Client: The site I'm interested in features a phenylalanine on a loop, with glutamates nearby. The target is a bacterial DUF523 domain-containing protein: MEKVLVSACFLGNPVRYNGTDLNVAEKVDTQAQAILDSWAKEGRIVSICPEVSGGLPTPRPPAELQLDGRVVDDTGEDVSSEFLKGAENALALCQRFNIKVAVLTESSPSCGSTLIYDGSFSNTKIPGKGITAKLLSENGIKVFSQFSLEEARAFLEKLEA

My starting design is a 63-residue minibinder: SLMYELRDYYYPKIDEAGTELGKLVKARLEEIVEMYEKGEGDDEDLEEMFYSIAQNYVDNFLN

The two are predicted to dock like this:
Amino acid sequence: MEKVLVSACFLGNPVRYNGTDLNVAEKVDTQAQAILDSWAKEGRIVSICPEVSGGLPTPRPPAELQLDGRVVDDTGEDVSSEFLKGAENALALCQRFNIKVAVLTESSPSCGSTLIYDGSFSNTKIPGKGITAKLLSENGIKVFSQFSLEEARAFLEKLEA
Amino acid sequence: SLMYELRDYYYPKIDEAGTELGKLVKARLEEIVEMYEKGEGDDEDLEEMFYSIAQNYVDNFLN
Repeated sequence: MEKVLVSACFLGNPVRYNGTDLNVAEKVDTQAQAILDSWAKEGRIVSICPEVSGGLPTPRPPAELQLDGRVVDDTGEDVSSEFLKGAENALALCQRFNIKVAVLTESSPSCGSTLIYDGSFSNTKIPGKGITAKLLSENGIKVFSQFSLEEARAFLEKLEA
Repeated sequence: SLMYELRDYYYPKIDEAGTELGKLVKARLEEIVEMYEKGEGDDEDLEEMFYSIAQNYVDNFLN
């Protein structure tokens, strides 16, 4: 049975800094919830919060990926080593459990798969991958977001066919 | 607008692939465009959601 890595912030813990959700688009996706519930019942889910796993507290200052590749929080602290450690821990789980599919939080500096914040702390998003999403992708793991759970399920089904 | 630029860029790619999954993805993208046209929600959030779904499909199924 194929396992799936799921970012822990999907699983109902207050690991997001401010506790808000993306109200309009996420509010009505009952299919995404059903997929996660089904995977949980089947014992497929391996969960991680890469930022916490890498040594960051909850709560914590928000952080954004910089143009030079560092990760810096809004107090000016360089948290790159914690982010890299979290990404390495996520990859290690994938290797340990032979995981080929990950569902990570979009726009996160660790987990964003298509969008990231631009490093200016101005709520500006640009195309890009977070540190964890990039590392997993480079190691052959297919990375999906909370917006693409149906596609993730389709890929898992193809693998098991 | 950016929404229509995204649509015009991604719909041909999805249509050319012709997969059953691509049809599902396109149907969801059409719903997002409809919300945008009706003024439902934040325009930037809808554009970001569109991009994320479309590019994720391209990355994982077409590339």

Consultant: That is the target's Phe147, met by the binder's Met49 and Ile53. Binder helices 2 and 3 form the interface. All structures and binding effects here are computed, and only experiments could confirm them.

Client: Take binder Asn56 to Gln and Asn60 to Phe, on helix 3. Asn56 touches target Ser148; Asn60 lies against target Lys142 and Phe144 and hydrogen-bonds to the Val143 backbone.

Consultant: This design is predicted to bind far worse than the start, with no reliable placement on the target. Phenylalanine's side chain cannot make that hydrogen bond, which may matter here.

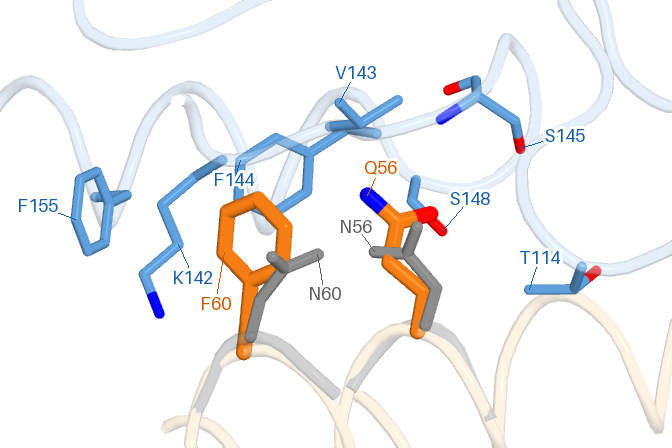
Asn56 to Gln and Asn60 to Phe, overlaid on the earlier pose near target Val143 and Phe144, with old side chains gray, new ones orange and target residues blue. Here and below, any dashes link polar atoms that lie close in one sampled model; a bond that most other predictions lack is treated as absent in the text.

Client: What about Leu24 to Ile, on helix 2, with Ile53 to Val, on helix 3? Leu24 grazes target Glu150, and Ile53 rests on Phe147.

Consultant: It scores far below the start, and its position is uncertain. The shorter valine may cover the target's ring less well, though either edit could be responsible.

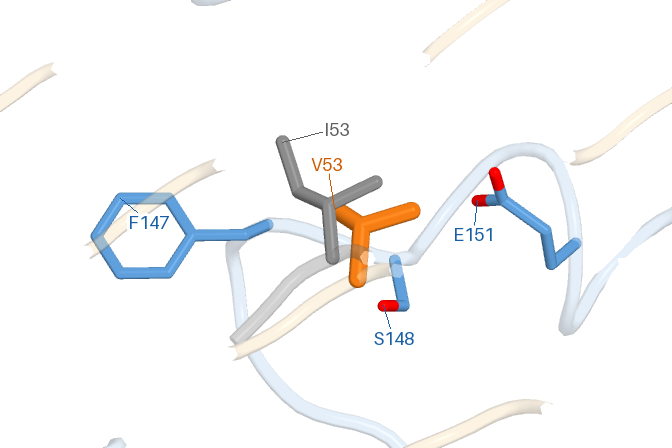
Ile53 to Val beside target Phe147.

Client: And Ser52 to Phe with Asp59 to Gln? On helix 3, Ser52 hydrogen-bonds to target Glu106, and Asp59 forms a salt bridge with target Lys129.

Consultant: Predicted binding is far worse, without a dependable pose. Removing both a hydroxyl and a charge plausibly costs those polar links.

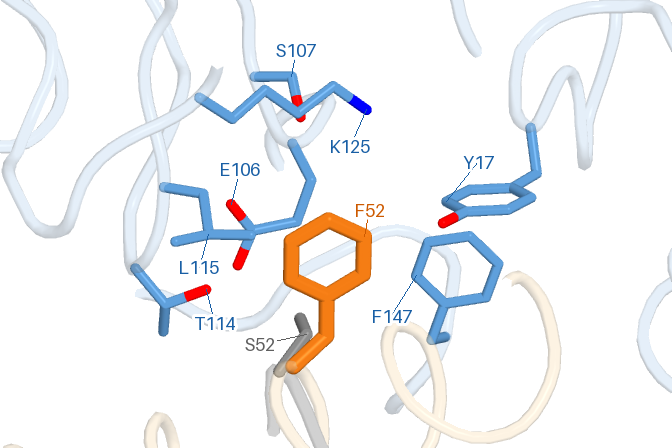
Ser52 to Phe near target Glu106 and Leu115.

Client: Suppose Glu44 to Asp joins Asn56 to Gln and Asn60 to Phe. Glu44, on helix 3, has no lasting target contact.

Consultant: That scores far below the start and finds no clear placement. Shortening this acid does not rescue the pair.

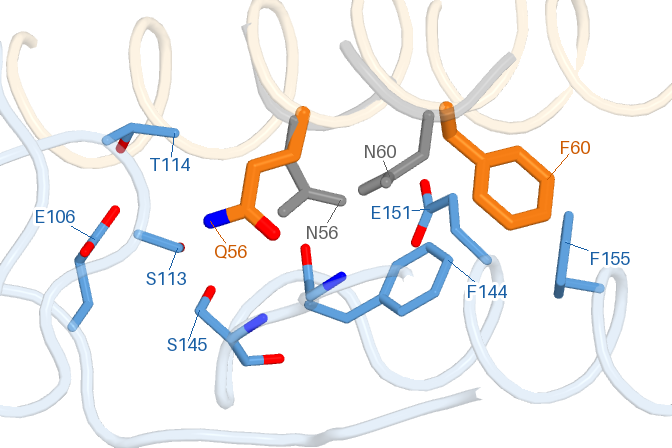
Asn56 to Gln and Asn60 to Phe, overlaid on the earlier pose near target Phe144 and Ser145.

Client: What if Glu31 to Lys accompanies that pair instead? Glu31, on helix 2, also lacks a steady partner.

Consultant: The design is predicted to bind far worse than the start. No trustworthy pose emerges to show what the reversed charge does.

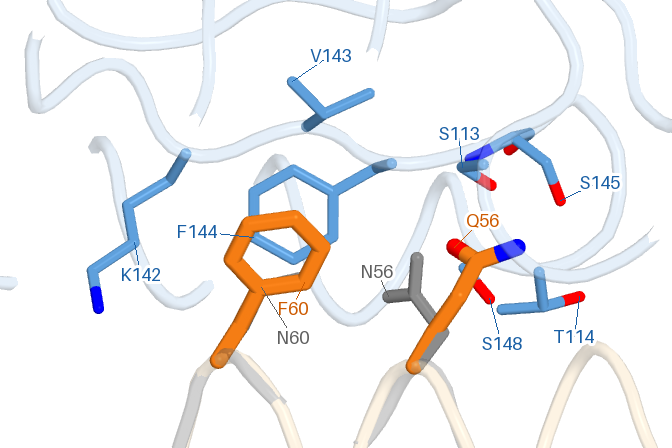
Asn56 to Gln and Asn60 to Phe, overlaid on the earlier pose near target Ser113 and Lys142.

Client: Consider Arg28 to Val, Glu48 to Ser and Asn56 to Glu. Arg28, on helix 2, pairs with target Glu150 and Glu151 and hydrogen-bonds to the Phe147 backbone. Glu48, on helix 3, pairs with target Lys125; Asn56 touches Ser148.

Consultant: It falls far below the start, with its docking unresolved. Lost salt bridges and an added acid near an acidic patch are likely costs.

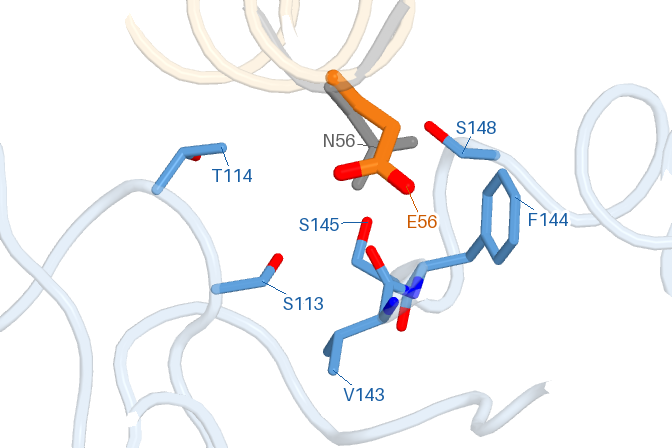
Asn56 to Glu, overlaid on the earlier pose near target Ser145 and Ser148.

Client: How about Glu48 to Gln with Ser52 to Tyr, changing the partners of target Lys125 and Glu106?

Consultant: Far worse binding is predicted, and no convincing pose. Glutamine lacks the charge for a salt bridge, and tyrosine may crowd serine's space.

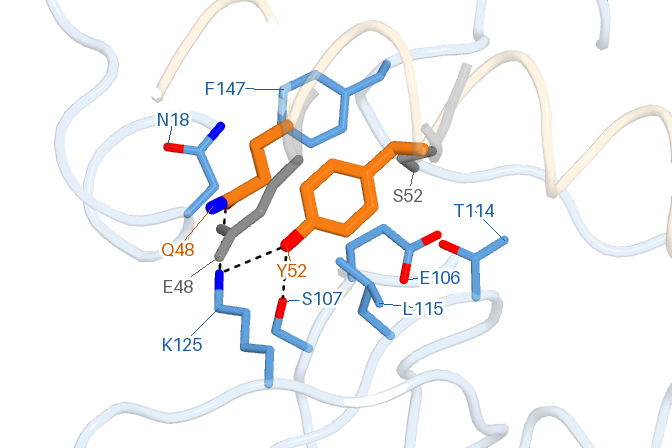
Ser52 to Tyr and Glu48 to Gln near target Glu106 and Lys125.

Client: And Asn56 to His with Asn60 to Phe, where the asparagines meet target Ser148 and Val143?

Consultant: This scores far below the start. Its placement is unclear, so contacts cannot tell us whether histidine adds a problem of its own.

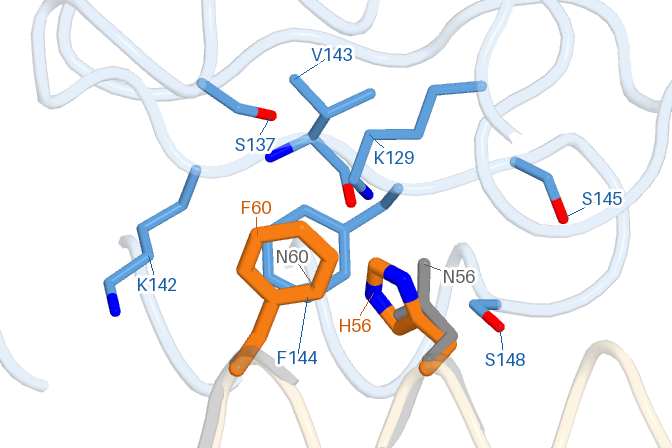
Asn56 to His and Asn60 to Phe, overlaid on the earlier pose near target Val143 and Ser148.

Client: Keep Asn56, but change Glu16 to Ala on helix 1, Glu31 to Lys and Asn60 to Phe. Of the edited residues, only Asn60 steadily touches the target.

Consultant: It is predicted to bind far worse than the start, with no settled pose. Losing the bond to target Val143 is a plausible cause.

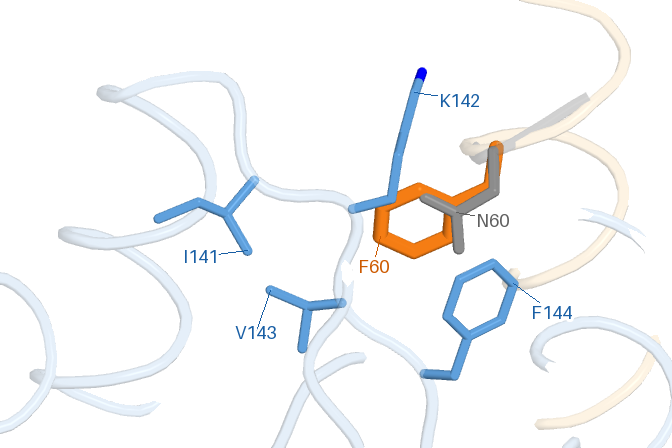
Asn60 to Phe, overlaid on the earlier pose beside target Lys142, Val143 and Phe144.

Client: What of Ser52 to Glu and Asn60 to Tyr, replacing the hydrogen-bond partners of target Glu106 and Val143?

Consultant: That lands far below the start and cannot be placed reliably. The new glutamate may repel target Glu106, though tyrosine could also contribute.

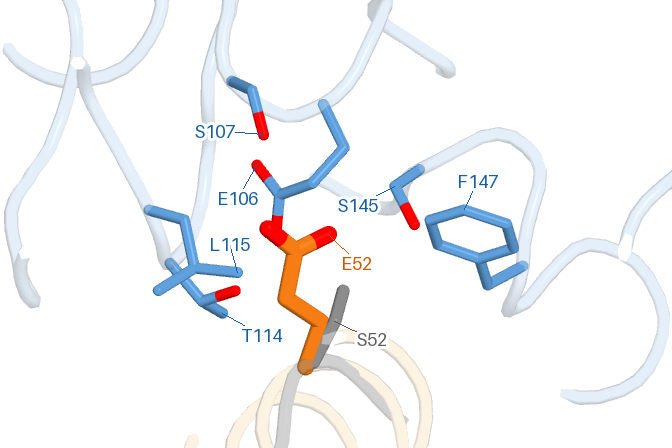
Ser52 to Glu, overlaid on the earlier pose near target Glu106.

Client: And Ile53 to Leu with Asn60 to Gly? The originals lie against target Phe147 and Phe144, respectively.

Consultant: Predicted binding is far worse than at the start, and the pose is doubtful. Glycine removes the side chain and may loosen the helix; leucine may fit differently.

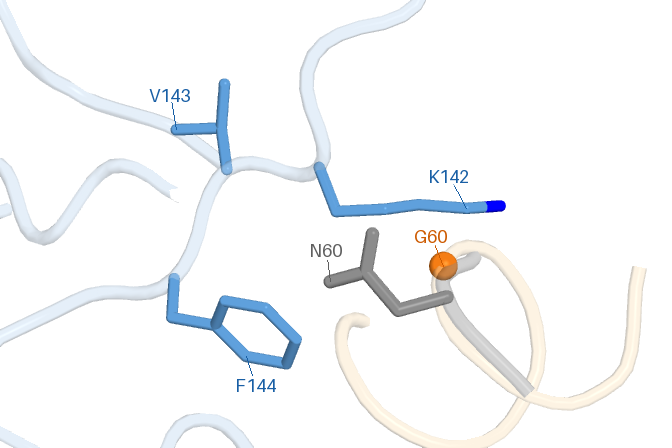
Asn60 to Gly, overlaid on the earlier pose beside target Val143 and Phe144.

Client: Take Leu24 to Ser and Tyr51 to Phe. Leu24 just brushes target Glu150, while Tyr51, on helix 3, covers target Thr114, Leu115 and Pro127.

Consultant: This scores above the start, so both edits carry forward. Ser24 hydrogen-bonds to Glu150, and Phe51 keeps tyrosine's partners. Binder Met35 and Glu40 also gain contacts with target Lys27, the latter a salt bridge. A hydroxyl probably suits the acid, and a plain ring the largely nonpolar patch, but neither edit is isolated.

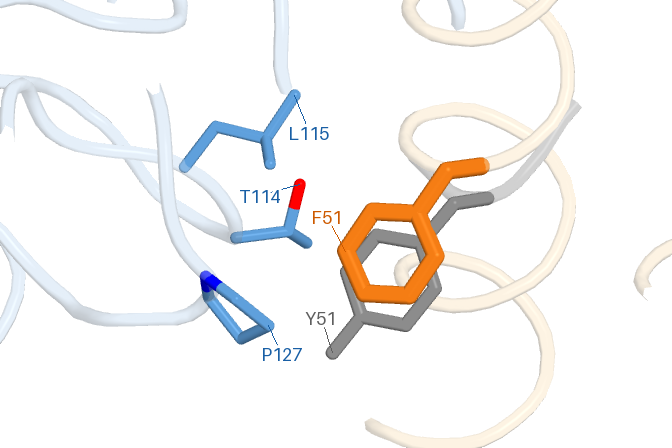
Tyr51 to Phe against target Thr114, Leu115 and Pro127.

Client: From there, what about Arg28 to Glu, Leu46 to Phe and Phe61 to Arg? Arg28 holds target Glu151 and the Phe147 backbone. On helix 3, Leu46 skims target Val24, and Phe61 contacts target Phe144, Glu151 and Phe155.

Consultant: It scores far below the best design so far. Glu28 hardly reaches Phe147, and Phe46 and Arg61 have no stable partners. Binder Ile32 loses target Val28, although Asn56 gains a hydrogen bond to target Ser148. Charge repulsion and lost aromatic packing are likely causes.

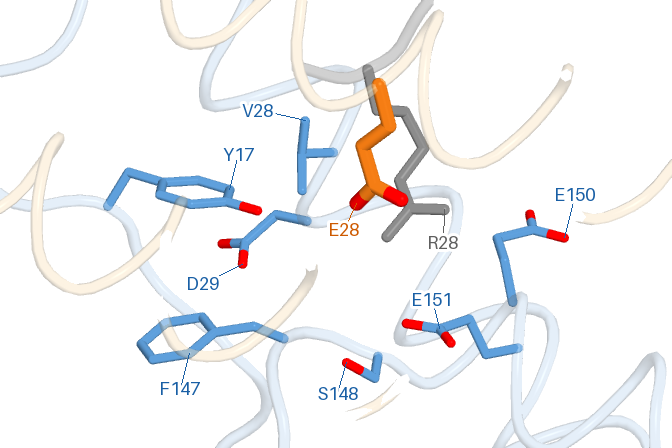
Arg28 to Glu near target Phe147, Glu150 and Glu151.

Client: Suppose the best design so far takes Asn56 to Gln and Asn60 to Phe. Here Asn56 hydrogen-bonds to target Ser113 and the Ser145 backbone, and Asn60 to the Val143 backbone.

Consultant: It is predicted to bind far worse, with no secure placement. Disturbing those bonds may cost more than the pair alone returns.

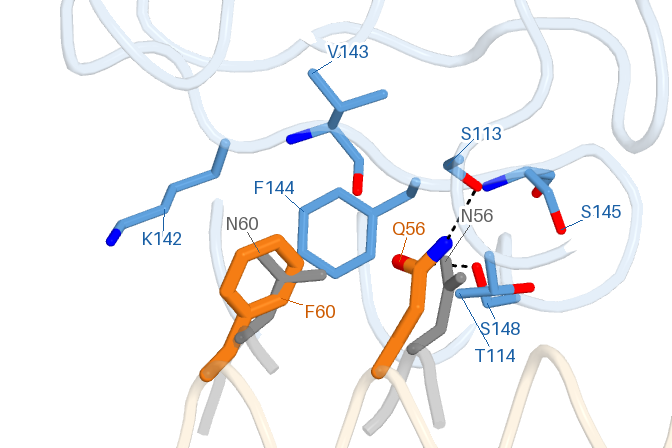
Asn56 to Gln and Asn60 to Phe near target Ser113, Val143 and Ser145.

Client: And those two edits plus Glu31 to Lys, on the same parent, where Glu31 has no steady contact?

Consultant: That is predicted to bind better than the best design so far, and all three carry forward. Lys31 lies against target Lys27 and Val28. Gln56 hydrogen-bonds to target Ser113, Ser148 and the backbones of Val143 and Ser145, while Phe60 covers Lys142 through Phe144. Binder Arg28 gains target Val28, Asp29 and a salt bridge to Glu150; binder Gln55 and Asp59 lose their partners.

Only Lys31 separates this from the previous design, so it makes the difference here, perhaps by seating helix 2. Yet the same trio scores far below the start when Ser24 and Phe51 are absent, so the benefit depends on context.

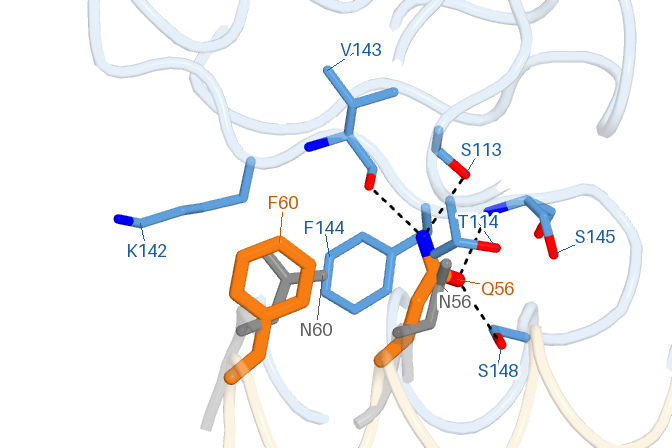
Asn56 to Gln and Asn60 to Phe near target Val143, Phe144 and Ser148.

Client: What about Arg28 to Met, Met49 to Arg and Phe61 to Met? Arg28 bridges target Glu150 and Glu151. Met49 touches target Ala25, Val28 and Phe147, and Phe61 meets target Glu151, Ala154 and Phe155.

Consultant: The design scores far below the best design so far and lacks a credible pose. It probably suffers from removing a positive charge beside acids and adding one among nonpolar residues.

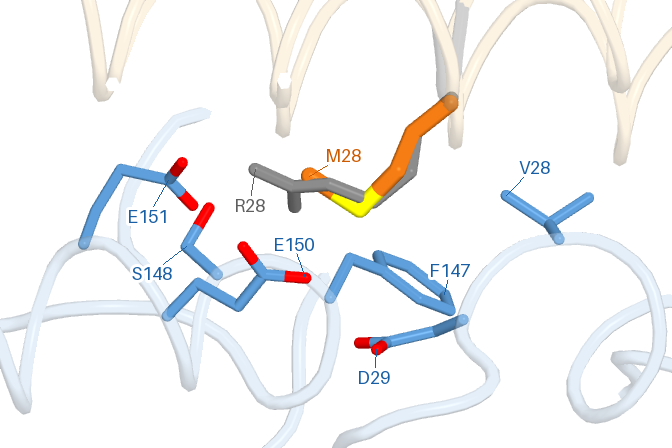
Arg28 to Met, overlaid on the earlier pose near target Glu150 and Glu151.

Client: And Arg28 to Ala with Glu44 to Ala? Arg28 has those same bridges, and Glu44 now hydrogen-bonds to target Asn123.

Consultant: Predicted binding is far worse than for the best design so far, with placement uncertain. Alanine can supply neither interaction, which likely explains the drop.

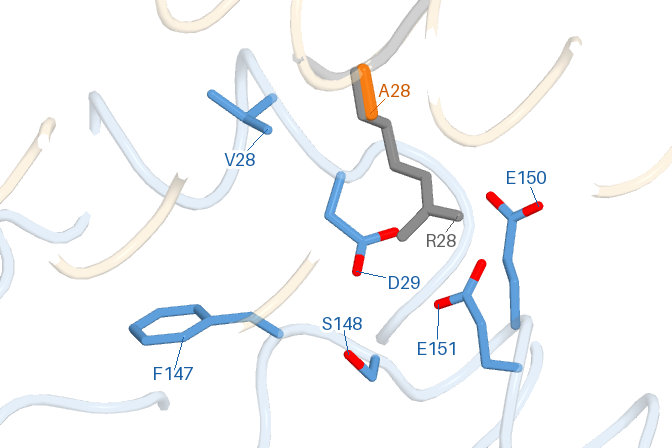
Arg28 to Ala near target Phe147, Glu150 and Glu151.

Client: Which design comes out best overall?

Consultant: The one combining Leu24 to Ser, Glu31 to Lys, Tyr51 to Phe, Asn56 to Gln and Asn60 to Phe. It is predicted to bind far better than the start: SLMYELRDYYYPKIDEAGTELGKSVKARLEKIVEMYEKGEGDDEDLEEMFFSIAQQYVDFFLN

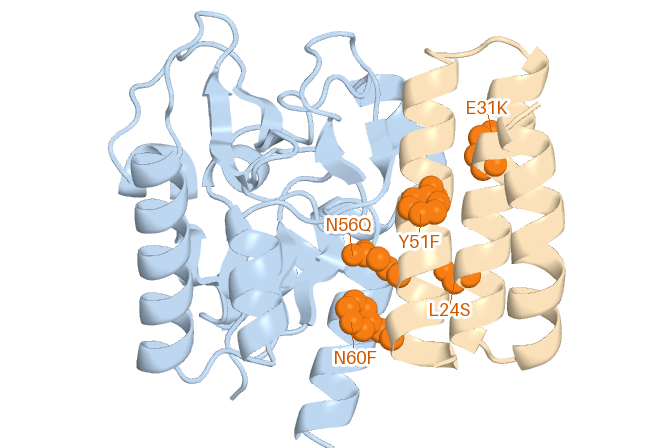
The final complex, with the target pale blue, the binder pale orange and side chains that differ from the start as orange spheres.

Client: So what does this target want from a binder?

Consultant: On binder helix 2, the predictions favor arginine at 28 for target Glu150 and Glu151, a small hydrogen-bond donor at 24, and lysine at 31. On helix 3, they favor nonpolar Met49 and Ile53 around target Phe147, aromatic rings at 51 and 61, an acid at 48 for target Lys125, and a small hydroxyl at 52 for target Glu106. Gln56 and Phe60 suit the target strand around Val143, but are favored only alongside the other three retained edits.

Most of this is inferred from grouped edits. With that caution, the predictions argue against removing Arg28, enlarging Ser52, or putting charges at binder positions 49 and 61.